# Designing a minibinder for an acyl-CoA thioesterase

The target is an acyl-CoA thioesterase from Gammaproteobacteria, a type of enzyme that cleaves acyl-CoA thioesters. Its site combines an exposed β-strand, a neighbouring helix and nearby loops. Every structure and binding outcome here comes from computation, with nothing measured.

Target sequence: MAEMTDYAAVFVHRFPMAVRWGDMDAYGHVNNVNFLRYFESGRVAYAQEAYDHPVGANGENVILADTQCSFKRQLHYPGDITILSRTSRVGRTSMTMEQIIVQGDGALVATSRSVMVWFDFRSQRPVPVPDSLKSRLRRYEAALPEGL

Starting binder, 91 residues: SYDAFDEFLVAQLETASAAERRMRRTGAPRAERPLLVRLRSGERRRAYAGRVTLEYDGEGDLQLRYRFDAVLDEDDEDDRRRLRAVERELQ

The binder lays its first helix across the site and pairs its third strand with the target's. Each variant mutates the binder and is compared with the parent sequence, the best design so far.

## The helix and the paired strand

Helix residue Phe8 rests on target Ile63. What does Phe8Met do to target engagement?

Result: Probably nothing. Methionine finds no lasting contact, suggesting that this ring is dispensable. The parent sequence stays.

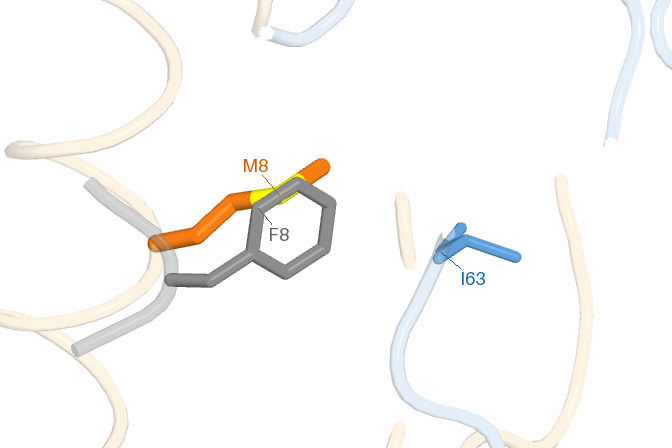
Phe8Met beside target Ile63, with the old side chain gray, the new one orange and target residues blue. Each close-up shows one of several predicted models, with close polar atoms joined by dashes; a bond that most other predictions lack is treated as absent in the text.

Strand residue Leu62 lies against target Asn32 and Phe71, pairing backbones with the latter. Does Leu62Arg hurt binding?

Result: Yes, predicted binding suffers badly. No reliable pose emerges, perhaps because arginine is too long for this spot.

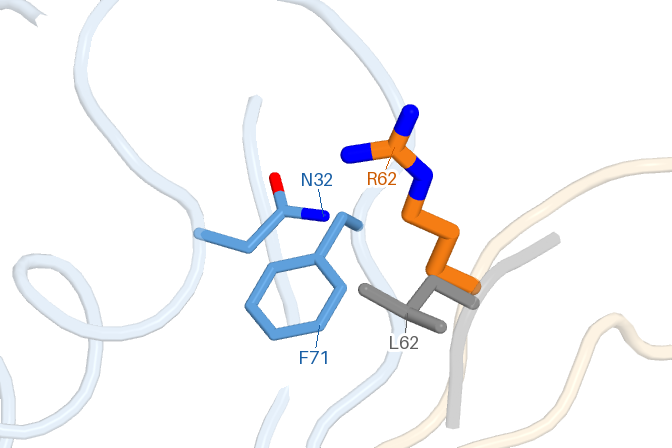
Leu62Arg with target Asn32 and Phe71.

Along the same strand, Arg67 forms a salt bridge with target Asp66. Does combining Leu62Glu with Arg67Val weaken binding?

Result: No, predicted binding looks unaffected, and neither mutation is kept. Glu62 preserves leucine's contacts and hydrogen-bonds to target Asn32, while binder Glu20 gains a hydrogen bond to target Asn31. Val67 loses the salt bridge, so gains and losses may cancel.

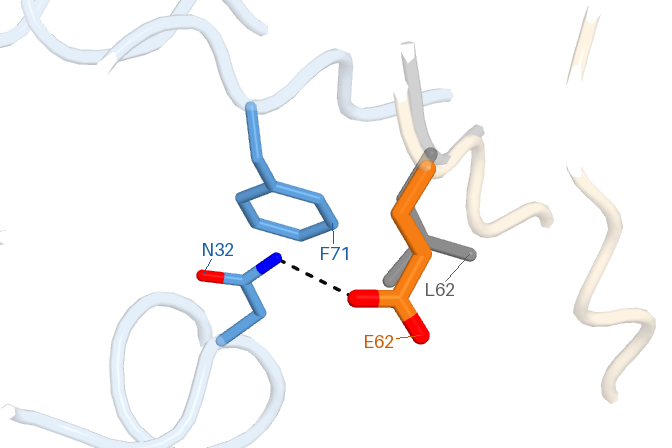
Leu62Glu with target Asn32 and Phe71.

Helix residue Ala16 grazes target Val33 and Leu36, while strand residue Arg65 bridges to target Asp66 and leans on Gln68. Can you order Ala16Arg with Arg65Asn without worrying about binding?

Result: No, binding is expected to drop sharply. The pose becomes uncertain. Crowding a hydrophobic patch or losing the salt bridge could each be responsible.

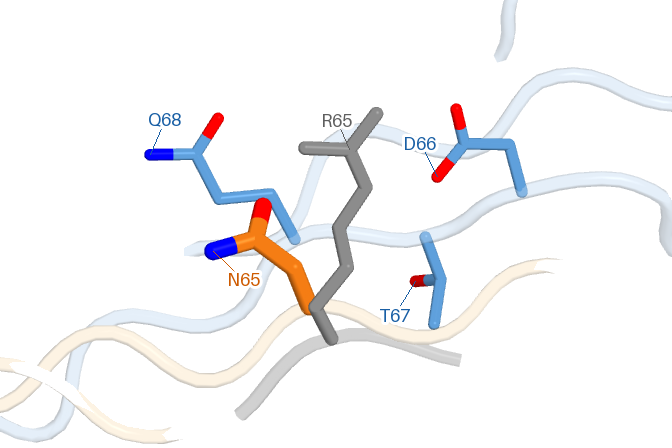
Arg65Asn with target Asp66, Thr67 and Gln68.

## Contacts around the target's helix

Glu20, in the binder's helix, only brushes target Asn31 and Val33. Does Glu20Gln compromise binding?

Result: No, it is a predicted improvement and joins the parent sequence. Gln20 hydrogen-bonds to target Asn31. A neutral amide can both donate and accept hydrogen bonds, which may suit this partner better than a carboxylate.

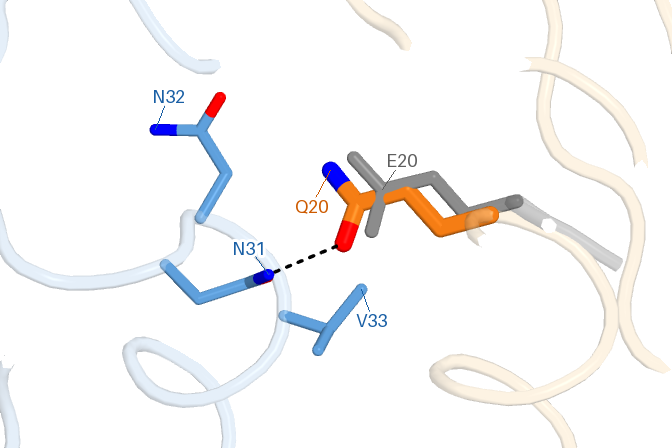
Glu20Gln with target Asn31, Asn32 and Val33.

Helix residue Phe5 sits against target Glu40, Val44 and Val55. Would Phe5Met bind less well than the parent sequence?

Result: No, about as well in the model, so Phe5 stays. Methionine shifts toward the target's Val55, Gly56 and Ala57, apparently trading one packing surface for another.

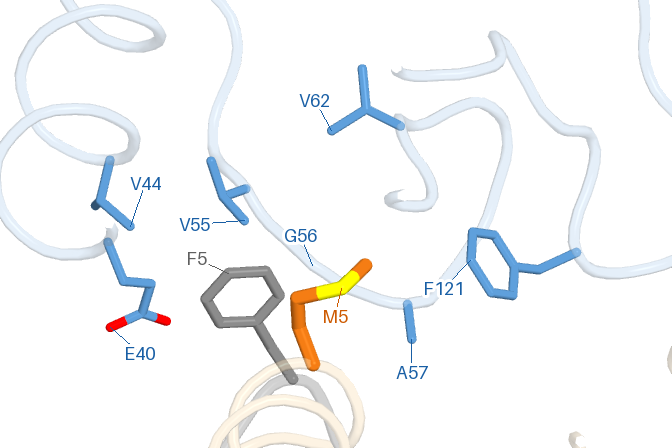
Phe5Met with target Glu40, Val44, Val55 and nearby residues.

Helix residue Leu9 contacts target Glu40. Strand residue Leu64 nestles against target Leu36, Cys69 and Phe71, pairing backbones with Cys69. What do Leu9Ile and Leu64Arg together do to engagement?

Result: Probably much weaker engagement. No convincing complex forms. Burying a charge among hydrophobic side chains is the likelier cause, though Leu9Ile may contribute.

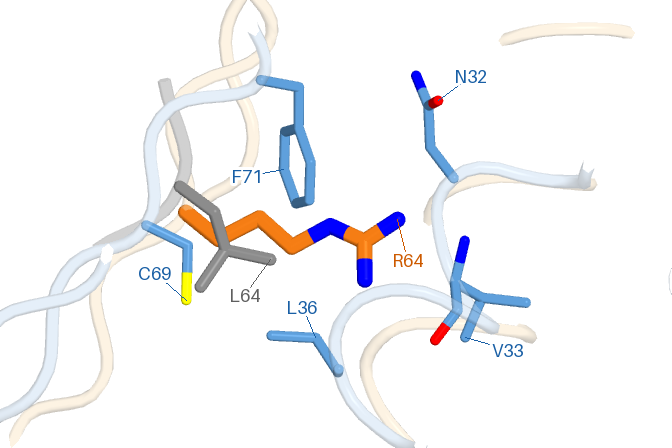
Leu64Arg with target Asn32, Val33, Leu36, Cys69 and Phe71.

In the current parent sequence, Ala16 packs against target Val33. Does Ala16Ile hurt binding?

Result: No, predicted binding is essentially unchanged, and alanine stays. Isoleucine keeps that contact and binder Leu13 joins in, but binder Phe5 loses its packing, possibly offsetting the gain.

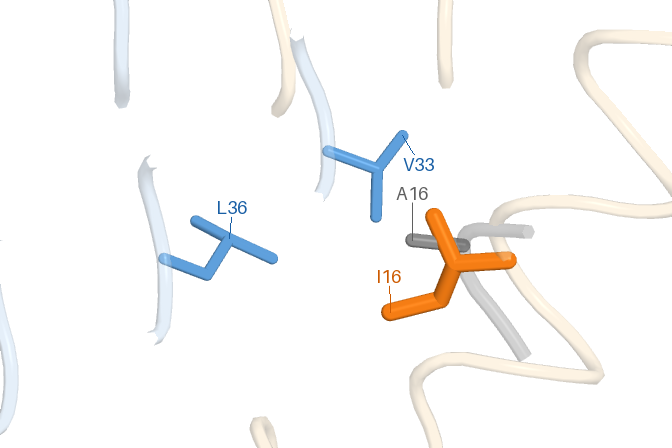
Ala16Ile with target Val33 and Leu36.

## The rim of the interface

Strand residue Arg67 now only skims target Ala65 and Asp66. Does Arg67Lys weaken binding?

Result: No, computed binding looks unaffected. Lysine rests against target Asp66 and preserves the positive charge, which may be why little changes. Arg67 stays.

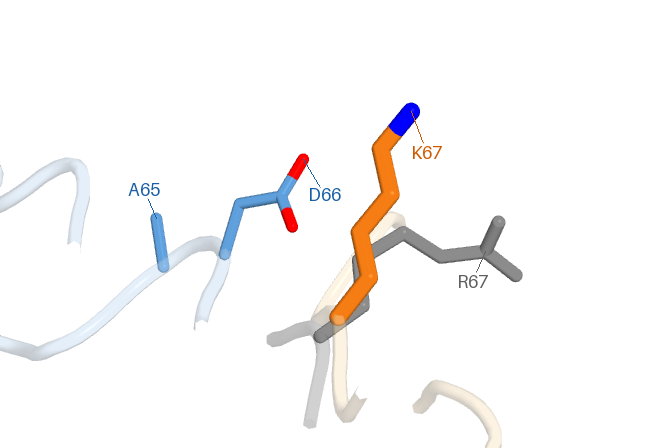
Arg67Lys with target Ala65 and Asp66.

Helix residue Arg24 makes glancing contact with target Asp25, Tyr27 and Asn31. Can you order Arg24His without risking binding?

Result: Yes, predicted binding holds steady. Histidine has no persistent partner, so this position seems to contribute little. The mutation is not kept.

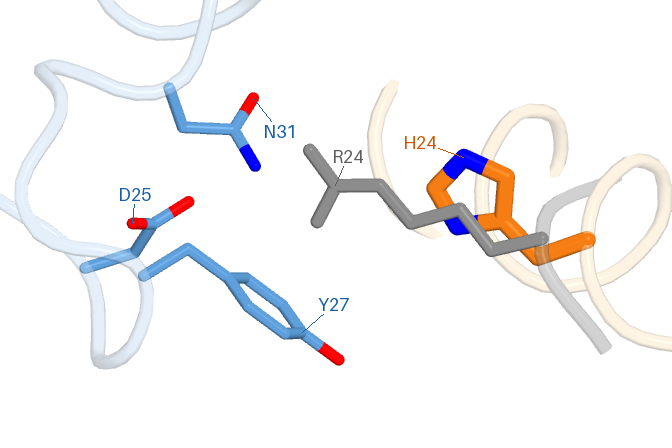
Arg24His with target Asp25, Tyr27 and Asn31.

Ser1, at the binder's tip, hovers by the target loop of Gly56, Ala57 and Asn58. Does Ser1Thr compromise binding?

Result: No, it is predicted to match the parent sequence, which stays. Threonine touches the loop just as lightly, probably leaving its extra methyl little to do.

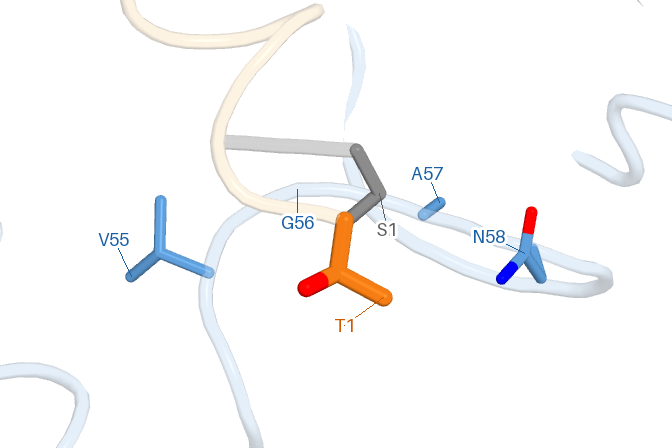
Ser1Thr with target Val55, Gly56, Ala57 and Asn58.

## The binder's sheet

Leu62 still lies against target Asn32 and Phe71. Would Leu62Ala bind less well?

Result: Yes, far less well by prediction. No dependable pose is found. Since arginine also fares badly and glutamate is tolerated alongside Arg67Val, this spot seems to need a medium-sized side chain.

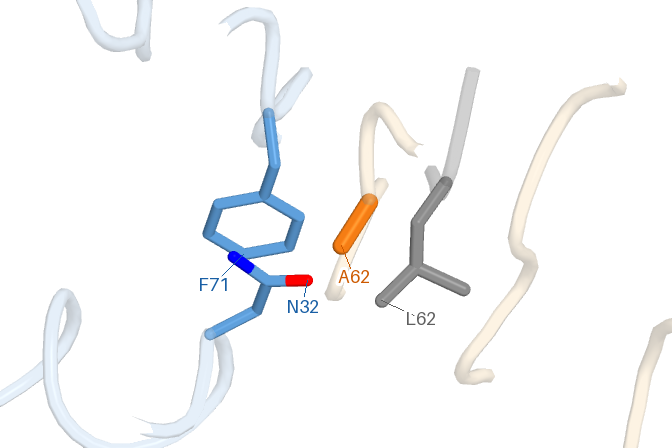
Leu62Ala laid onto the parent sequence's pose, with target Asn32 and Phe71.

Arg46, on the binder's second strand, leans on target Gln124. What does Arg46Leu do to engagement?

Result: Probably weaker engagement. Leucine scarcely reaches target Phe121 and Gln124, and binder Tyr48 loses its hydrogen bond to Gln124. New hydrogen bonds from binder Ser41 and Arg44 to the target backbone apparently fail to compensate.

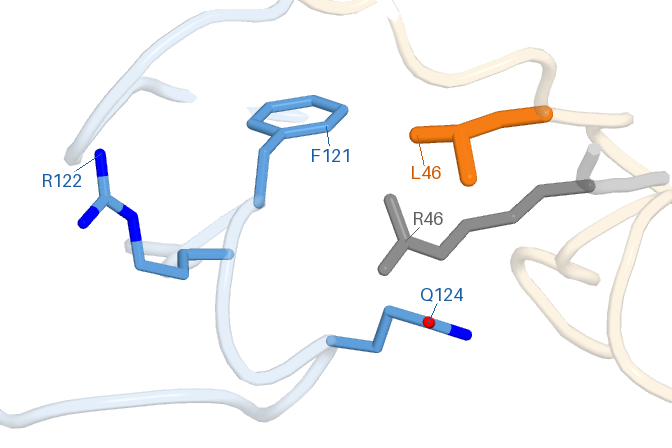
Arg46Leu with target Phe121, Arg122 and Gln124.

Ser1 lightly touches the target loop, and strand residue Gln63 hydrogen-bonds to target Ser70. Does Ser1Ala with Gln63Arg hurt binding?

Result: Yes, predicted binding falls steeply. Ala1 loses touch, Arg63 bridges to target Asp66, and binder Leu62 pairs with target Cys69 instead of Phe71. The strand has slipped out of register, plausibly drawn by the new salt bridge, though neither mutation is tested alone.

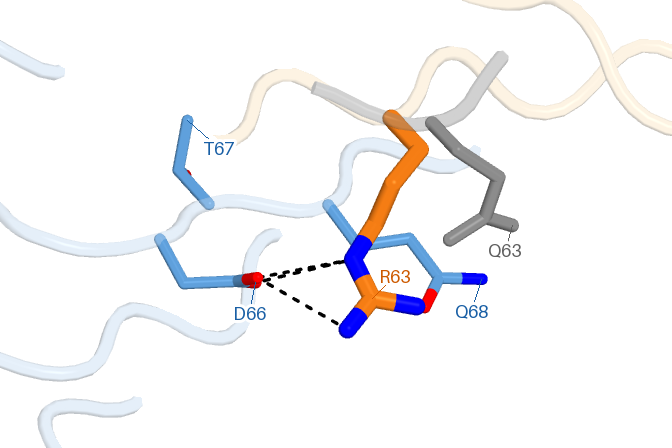
Gln63Arg with target Asp66, Thr67 and Gln68, the old binder laid onto the new pose.

Leu64 occupies the patch formed by target Leu36, Cys69 and Phe71, while Asp69, further along the binder's strand, has no stable partner. Does Leu64Tyr with Asp69Glu weaken binding?

Result: No, it strengthens predicted binding, and both mutations enter the parent sequence. Tyr64 retains leucine's contacts, while Glu69 remains unengaged. An uncharged ring may fill the patch more fully, but the credit belongs to the pair.

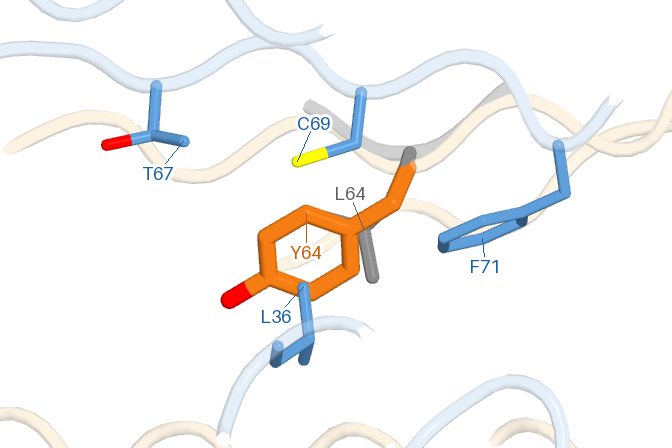
Leu64Tyr with target Leu36, Thr67, Cys69 and Phe71.

Strand residue Phe68 covers target Ile63 and Ala65, pairing backbones with Ala65. Can you order Phe68Leu without fear of losing binding?

Result: Yes, binding is expected to improve, and the mutation is kept. Leucine holds the same contacts, while binder Val71 gains packing on target Phe119 and binder Tyr66 on target Asp66. The smaller side chain may let the strand settle closer.

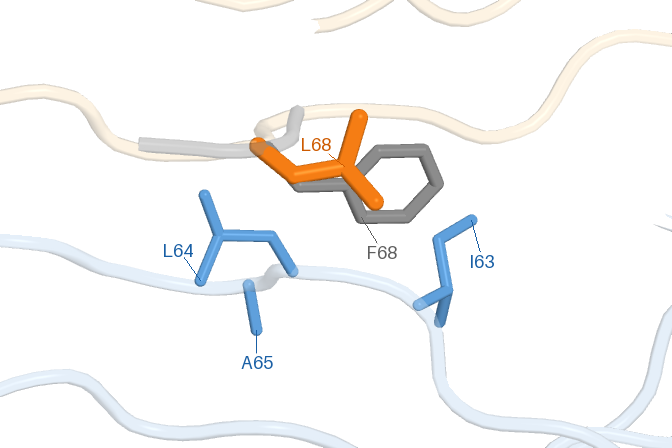
Phe68Leu with target Ile63, Leu64 and Ala65.

## What the target wants

The best design carries Glu20Gln, Leu64Tyr, Phe68Leu and Asp69Glu. It is predicted to bind far better than the starting binder, with a confidently modelled interface.

Final sequence: SYDAFDEFLVAQLETASAAQRRMRRTGAPRAERPLLVRLRSGERRRAYAGRVTLEYDGEGDLQYRYRLEAVLDEDDEDDRRRLRAVERELQ

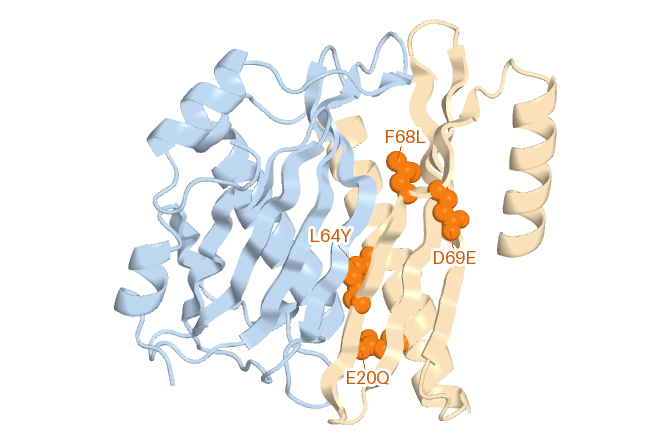
The final complex, with the target pale blue, the binder pale orange and side chains that differ from the start as orange spheres.

The predictions favor a binder strand held in register along target Ala65 to Phe71. On that strand, they favor a medium-sized side chain at 62, a large uncharged one such as tyrosine at 64, and leucine over phenylalanine at 68. Gln63 and Arg65 are worth keeping opposite target Ser70 and Asp66, although the evidence comes from paired mutations.

Elsewhere on the binder, the models favor glutamine at 20 facing target Asn31, and Arg46 with Tyr48 beside target Gln124. Positions 1, 5, 8, 16, 24 and 67 each tolerate at least one substitution.

The predictions disfavor alanine or arginine at 62 and leucine at 46. They also suggest caution with arginine at 16, 63 or 64, each seen only alongside another mutation.